The binder, an antibody Fv, covered a surface of the target, an immunoglobulin domain-containing protein, made up largely of loops and neighbouring strands. Part of that surface was polar and rich in serine, while another part presented a hydrophobic run of phenylalanine, leucine and proline.

Target sequence: SLHLPQFLLQPSVLLQLLDGNAGLLNSNLGLHTGMEGENITVTCSFSVSGHRKFFCREKCEEGNILIETTEDAAENGRYSIKYEDKPFPSDNYLHVSIKQLKKSDSGWYRCALDRSFLPSSSWDFEIAVKEGEFLSFFLCF

Starting design: VH: EVQLQESGPSLVKPSQTLSLTCSVTGVSITSNDVNWIRKFPGNKFEYMGYINHNGNTDYNPSLKSRISFTRDTSKNQFYLKLNSVTTEDTATYYCAILSEMIWGAGTTVTVSS VL: DVVMTQSPVSLPVSLGDQASISCRSSQSLLDSDGDTFLHWFLQKPGQSPKLLIYKASNRYSGVPDRFSGSGSGTDFTFKISRVEAEDLGVYFCFQTLTTQVTFGGGTKLEIK

The two are predicted to dock like this:
């Protein structure tokens, strides 16, 4: 049997370990469920620093960027981003949020730190928006 | 804005440990990865590795048996130790924040008897 | 490790000449996002490296337009359209795609 801890065998953690620490490979934070009309915040943890922060729908390509900023906090409509540059020994955190969730918000997202002259670090995650409590109650009948 | 300055001995004897300090100053004290790079006589650069603000390190495999990086967060200083030096370790040593392409001025270290 | 091969080793010029420097990598420097992590810097004696071109073809802030970079994949070229006295020094290519950053051997631009 392997001596590795169980959490190191998870796909997202294993990908990080295989890349080392010069830059994070694209990693997966899994599924985050929110209710229609509510807010959701997803927190992405980085062991590296970055100047430019991204919150994207799927890939961070032109047209898919919800927020791009060099500041520690930014908003764009229902979307927001907050960066916490924590003192040693903590990781840095990128908090990305969507307010007043809609069914159309379901899908894949990315949070990223661009390191201008090094490959970017990023995490992918999925948001699933469930219908409001009234409809959920109705379906239980 | 952000400045890096290397300091340490200019002369080290073979088999000894080379110890260098990288002092980081600037208007905004940020937690950044600090990279160590050296330039040998003859214009050959070698990447040595980095240490992040959390103290995690990554070393060039060719050096990992002899090298260590540490940090003192209260002084915003980064340290390099290179054990068992030989004349082949004679070089100018730089610290750098490569994510922003900010380099220190470099410090020249000669390894000689 | 990614091997960076730079030529020529020495490039004597007269002021006002064009200069051209070649850099070849042992593997592609293109990442999955379409960026090429090949950069060029100048170093003068006793000074810190000065970034000139990043990601193959982009001039760094404040760098005059007489400096340019081109190429893709494994073959890259750096050019100075009209050499000035302040351009003399040693030019390097380097790559940051991999965790082990690697550098070309340098090209000394000097007066003929």
């Amino acid at each position: 049997s392997l001596h590795l801890p169980q959490f190191l065998l998870q796909p997202s953690v294993l990908l990080q370990l295989l890349d080392g620490n010069a830059g994070l490979l694209n990693s997966n934070l899994g599924l985050h469920t929110g209710m229609e009309g509510e807010n959701i915040t997803v927190t992405c943890s980085f062991s590296v620093s970055g100047h430019r922060k991204f919150f994207c729908r799927e890939k961070c390509e032109e047209g898919n960027i919800l927020i791009e900023t060099t500041e520690d906090a930014a908003e764009n409509g229902r979307y927001s981003i907050k960066y916490e540059d924590k003192p040693f020994p903590s990781d840095n955190y990128l908090h990305v949020s969507i307010k007043q969730l809609k069914k159309s918000d379901s899908g894949w997202y990315r949070c990223a730190l661009d390191r201008s002259f090094l490959p970017s670090s990023s995490w992918d995650f999925e948001i699933a928006v469930k219908e409001g409590e009234f409809l959920s109650f109705f379906l239980c009948f | 804005e952000v400045q890096l300055q290397e300091s340490g001995p200019s002369l080290v004897k073979p088999s000894q440990t080379l110890s260098l300090t990288c002092s980081v100053t600037g208007v905004s004290i940020t937690s950044n990865d600090v990279n160590w790079i050296r330039k040998f006589p003859g214009n050959k650069f070698e990447y040595m590795g980095y240490i992040n603000h959390n103290g995690n390190t990554d070393y060039n495999p060719s050096l990992k048996s002899r090298i260590s990086f540490t940090r003192d967060t209260s002084k915003n200083q980064f340290y390099l130790k290179l054990n068992s030096v030989t004349t082949e370790d004679t070089a100018t040593y730089y610290c750098a924040i490569l994510s922003e392409m900010i380099w220190g001025a470099g410090t020249t270290v000669t390894v000689s008897s | 490790d990614v091997v960076m091969t730079q030529s020529p080793v020495s490039l004597p010029v007269s002021l006002g000449d064009q200069a051209s420097i070649s850099c070849r990598s042992s593997q592609s420097l293109l990442d999955s996002d379409g960026d090429t992590f090949l950069h060029w810097f100048l170093q003068k004696p006793g000074q810190s490296p000065k970034l000139l071109i990043y990601k193959a073809s982009n001039r760094y802030s404040g760098v005059p337009d007489r400096f340019s970079g081109s190429g893709s994949g494994t073959d890259f070229t750096f050019k100075i359209s009209r050499v000035e006295a302040e351009d003399l020094g040693v030019y390097f290519c380097f790559q940051t795609l991999t965790t082990q950053v690697t550098f070309g051997g340098g090209t000394k631009l000097e007066i003929k």

All structures and binding effects described here were computed and would need confirming by experiment. Numbering is sequential along each chain and follows no antibody scheme. Binder residues carry VH or VL, and all others belong to the target.

In the starting model, VH N52, VH H53 and VH N54 of CDR-H2 hydrogen-bonded to the target backbone at S47, K86 and S90, respectively. Target F117 was surrounded by VH M101, VL F37, VL L51, VL Y54 and VL Y60. Each candidate was made from, and compared with, the best design so far, called the incumbent.

The framework substitution VL Y54I pushed predicted binding downward. The tyrosine had rested against target F117, whereas the isoleucine could not be placed with confidence. Losing an aromatic partner for F117 was a plausible cause, though no reliable structure supported it. The starting design remained the incumbent.

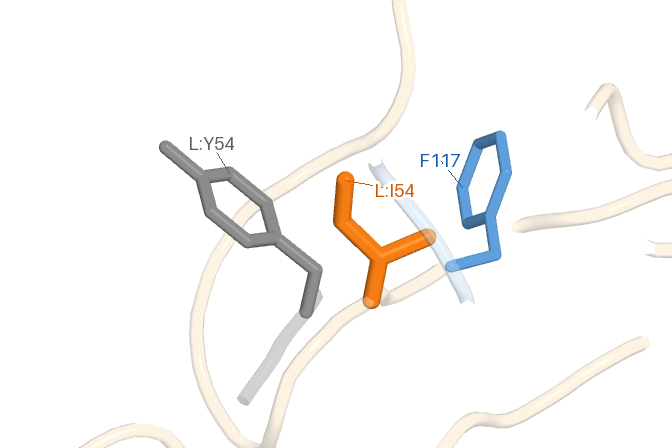
VL Y54I beside target F117, with the old side chain in gray, the new one in orange and the target in blue. Dashes in these pictures mark polar contacts in a single prediction; the text follows the consensus of the predictions, so the two can differ.

For the binder carrying VH S99M, in CDR-H3, predicted association was favored over the incumbent. The serine had only grazed the target loop from R115 to L118, while methionine packed against G50 and R115. Its longer, nonpolar side chain probably filled space between the two loops. VH N54 also gained packing with K86 and hydrogen bonds to N92 and the F88 backbone. The substitution was kept.

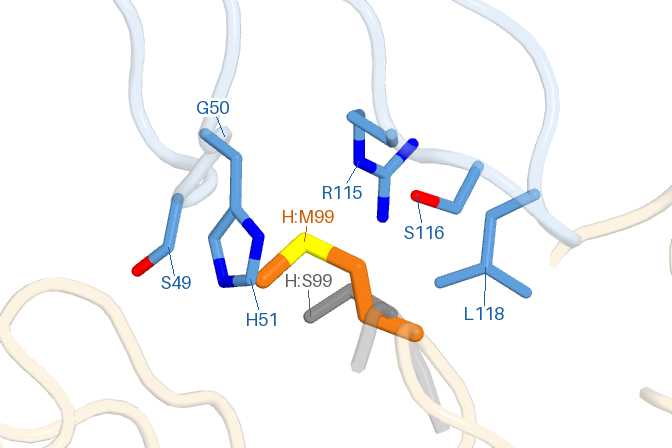
VH S99M among target S49, G50, H51, R115, S116 and L118.

Computationally, the candidate with VH S31R, in CDR-H1, bound more favorably than the incumbent. Serine had made only glancing contact with target S49, G50 and Y83. Arginine formed salt bridges with D72 and D85 and lay against the latter. Reaching these acids apparently outweighed both the nearby positive charge of target K53 and the loss of packing between VH N54 and K86. This candidate became the incumbent.

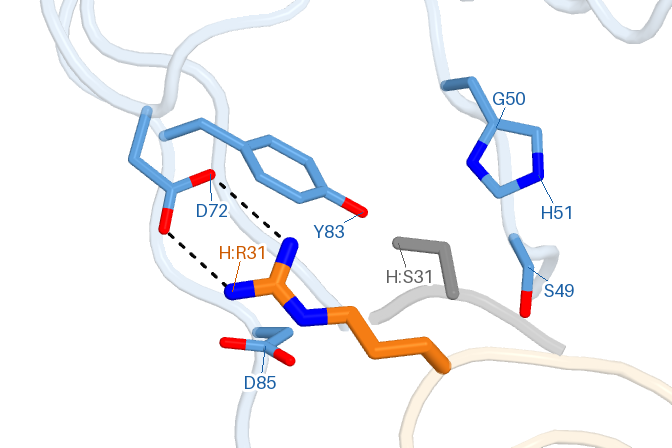
VH S31R with target S49, G50, H51, D72, Y83 and D85.

For the VH M99Q variant, the interface was predicted to bind worse. In the incumbent, methionine lay against target G50, H51 and R115. Glutamine retained the R115 contact and hydrogen-bonded to S49, but gave up G50 and H51. Since both serine and glutamine fell short, the site seemed to reward nonpolar packing over length alone or hydrogen bonding. Methionine stayed.

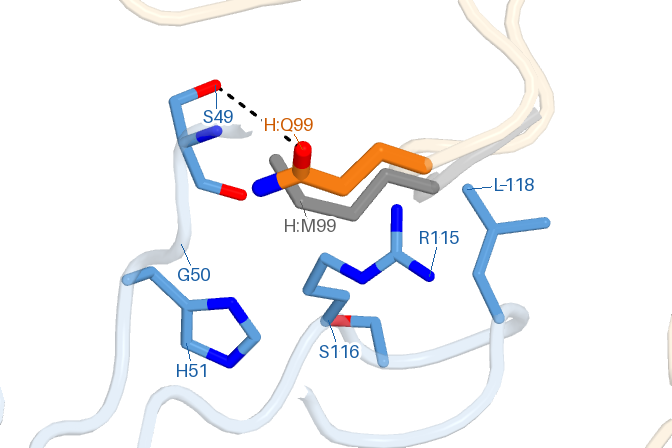
VH M99Q among target S49, G50, H51, R115, S116 and L118.

VH H53N, in CDR-H2, moved predicted binding upward. Histidine had by then been hydrogen-bonding to target S49 and N92. Asparagine kept the bond to N92 and settled against S49, and its neighbour VH N54 gained packing with D91. The smaller amide may have fitted this polar patch more comfortably than a ring. It was carried forward.

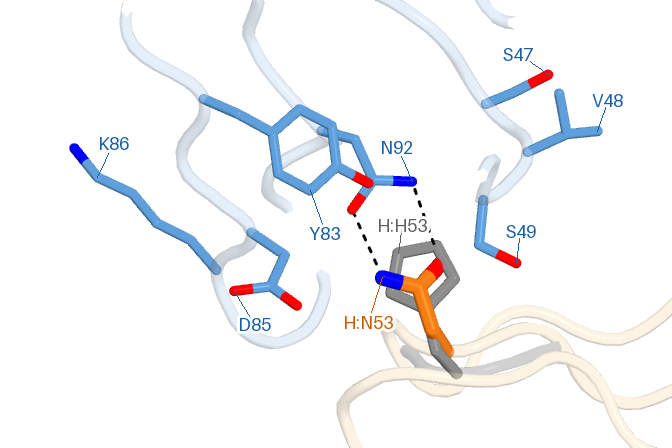
VH H53N with target S47, V48, S49, Y83, D85, K86 and N92.

For the binder carrying VH N56Y, VL D31Y and VL T96V together, modelled association was favored over the incumbent. In CDR-H2, VH Y56 leaned on target S47, where the asparagine had leaned on F88. In CDR-L1, VL D31 had lacked a lasting contact, but the tyrosine packed against L25 and P119 and hydrogen-bonded to the S120 backbone. In CDR-L3, VL V96 stayed against L118 while giving up the threonine's hydrogen bond to the F117 backbone.

Elsewhere, VH M99 gained a backbone-to-backbone hydrogen bond with F117, and VH L98 met L118. VH D33 lost a salt bridge with R115 but bonded to S49 through its own backbone. Fuller coverage of the hydrophobic loop could explain the gain, although no single substitution could be credited. All three were kept.

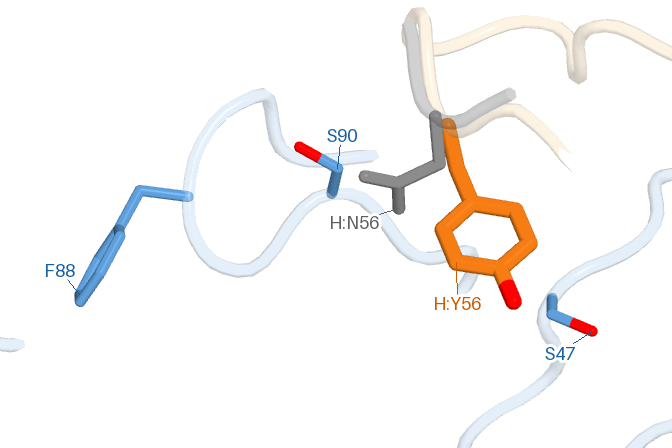
VH N56Y with target S47, F88 and S90.

In the computation, the candidate with VL L30V, in CDR-L1, bound comparably to the incumbent. Neither leucine nor valine made persistent contact with the target, which probably explained the indifference. VH N52 gained a hydrogen bond to the S90 backbone and VL Y31 gained packing with S120, without evident benefit. The substitution was not adopted.

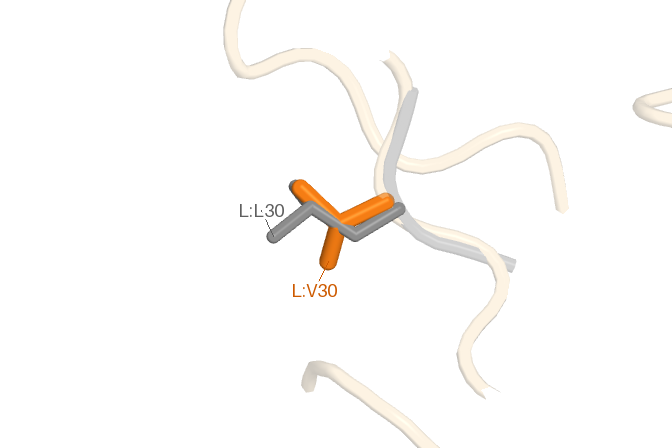
VL L30V, with no target residue near enough to be drawn.

VH N53E drove predicted binding down. The asparagine had sat against target S49 and hydrogen-bonded to D85 and N92. Glutamate bonded to Y83 instead and brought its negative charge close to D85. VH R31 gained packing with Y83, but the VH D33 backbone lost its bond to S49. Charge repulsion and the loss of the amide's hydrogen-bond donor were the likely costs, and asparagine was retained.

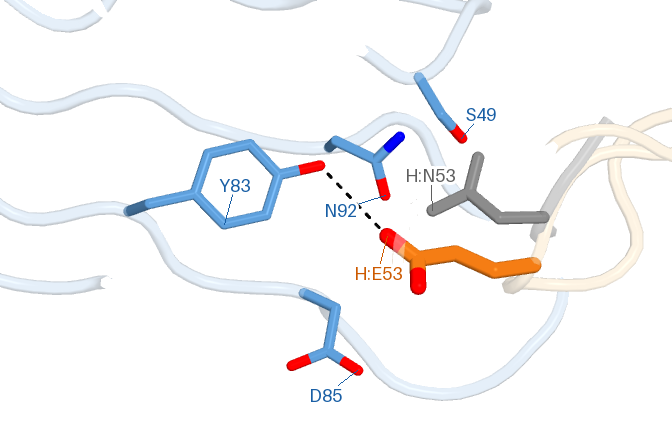
VH N53E with target S49, Y83, D85 and N92.

With VH Y56T, predicted association was disfavored relative to the incumbent. Tyrosine had covered target S47, whereas threonine only brushed D91. The shorter side chain presumably could not replace the ring's packing, even though VH N54 gained a hydrogen bond to the S90 backbone. The incumbent stood.

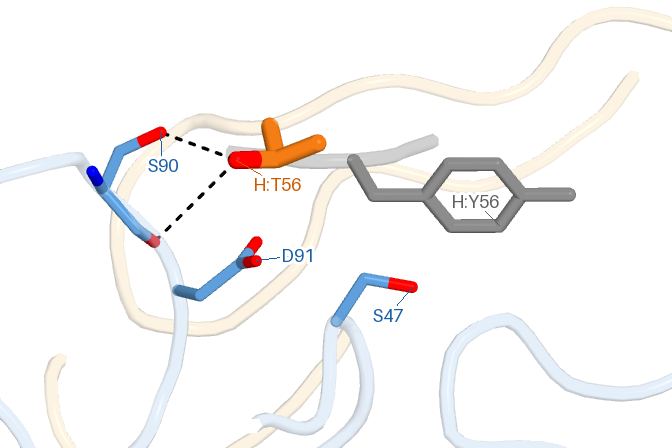
VH Y56T with target S47, S90 and D91.

Computationally, the binder carrying VL D33H, in CDR-L1, bound less favorably than the incumbent. Aspartate had made marginal contact with target S120, and histidine made similarly marginal contact with R110. These contacts did not explain the decline. Aspartate was kept.

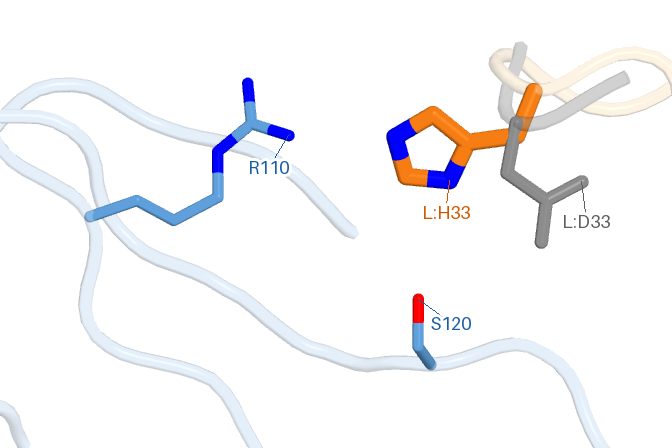
VL D33H with target R110 and S120.

For the VH N53H variant, which restored the starting residue, the modelled interface bound worse. Asparagine's packing with target S49 and its hydrogen bonds to D85 and N92 gave way to faint contacts with S49 and D85. As with glutamate, the VH D33 backbone lost its bond to S49, suggesting that larger residues here disturbed the adjacent CDR-H1 contact. Asparagine again stayed.

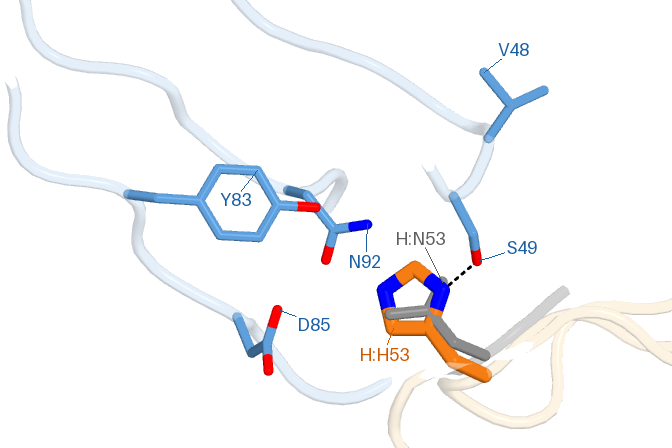
VH N53H with target V48, S49, Y83, D85 and N92.

VH R31I pushed predicted binding sharply downward. Arginine had held a salt bridge with target D72, while isoleucine found no stable partner. The losses spread: VH D33 lost its backbone bond to S49, VH N53 its packing with S49, and VH L98 its packing with L118. A long, positive side chain, which neither serine nor isoleucine supplied, appeared to help seat the wider interface. The candidate was set aside.

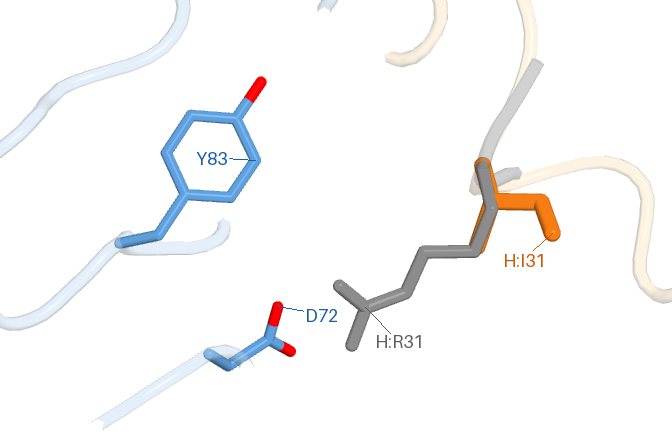
VH R31I with target D72 and Y83.

For the binder carrying VL Y60N, in CDR-L2, expected association was on par with the incumbent. Tyrosine had packed against target F117, and asparagine scarcely reached it. That contact seemed dispensable, perhaps because other binder residues still surrounded F117. The incumbent kept its tyrosine.

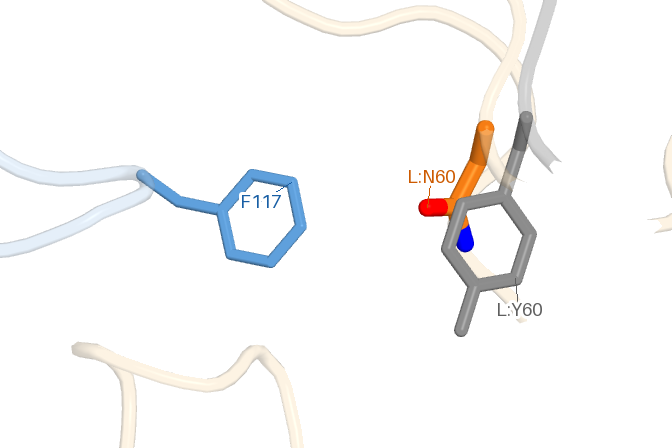
VL Y60N beside target F117.

The candidate combining VH N32I in CDR-H1 with VH Y50W and VH D58N in CDR-H2 was computed to bind far less favorably than the incumbent. VH Y50 had hydrogen-bonded to the target S47 backbone and packed against V48. VH N32 had only skimmed S49, and VH D58 had made no consistent contact. None of the replacements engaged the target steadily, and the binder shifted its position. VH D33 lost hydrogen bonds with S49, and VH L98 came away from L118. Replacing tyrosine with a bulkier ring lacking its hydroxyl was a plausible cause, but the three effects could not be separated. None was carried forward.

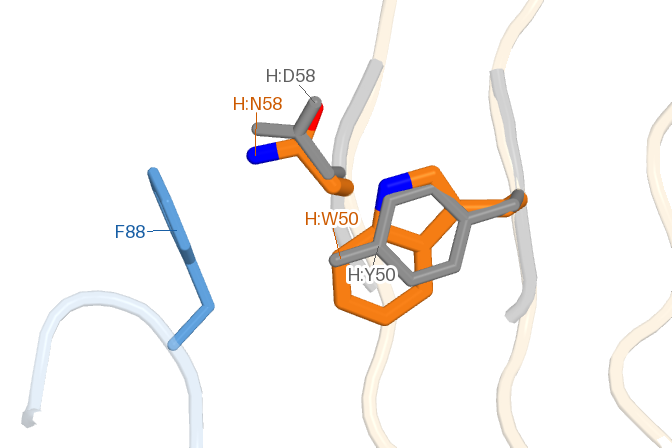
VH Y50W and VH D58N with target F88, the old binder laid onto the new pose.

The best design overall carried VH S31R, VH H53N, VH N56Y, VH S99M, VL D31Y and VL T96V. It was predicted to bind far better than the starting design, and its interface was modelled with moderate confidence.

Final design: VH: EVQLQESGPSLVKPSQTLSLTCSVTGVSITRNDVNWIRKFPGNKFEYMGYINNNGYTDYNPSLKSRISFTRDTSKNQFYLKLNSVTTEDTATYYCAILMEMIWGAGTTVTVSS VL: DVVMTQSPVSLPVSLGDQASISCRSSQSLLYSDGDTFLHWFLQKPGQSPKLLIYKASNRYSGVPDRFSGSGSGTDFTFKISRVEAEDLGVYFCFQVLTTQVTFGGGTKLEIK

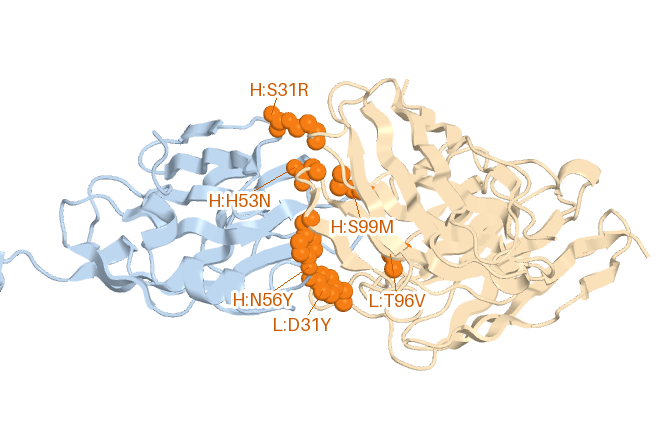
The whole final complex, with the target in pale blue, the binder in pale orange and side chains that differ from the start as orange spheres.

On the polar part of this target, the predictions favored arginine at VH 31 to reach D72, and a compact, neutral amide at VH 53 to bond with D85 and N92. Between the loops, they favored a long, nonpolar methionine at VH 99 against G50, H51 and R115. Along S47 to S49, tyrosine was preferred to threonine at VH 56, alongside contacts from VH D33, VH Y50 and VH N52 that were never tested singly.

Around the hydrophobic run from F117 to P119, the favored design offered aromatic and aliphatic side chains. VL Y54 appeared worth preserving, while VL Y31 and VL V96 were supported only as part of a combined change. VL 30 and VL 60 tolerated the substitutions tried. The predictions argued against an acid or histidine at VH 53, serine or glutamine at VH 99, isoleucine at VL 54 and histidine at VL 33. They argued most strongly against exchanging VH R31 for isoleucine and against the joint change at VH 32, VH 50 and VH 58.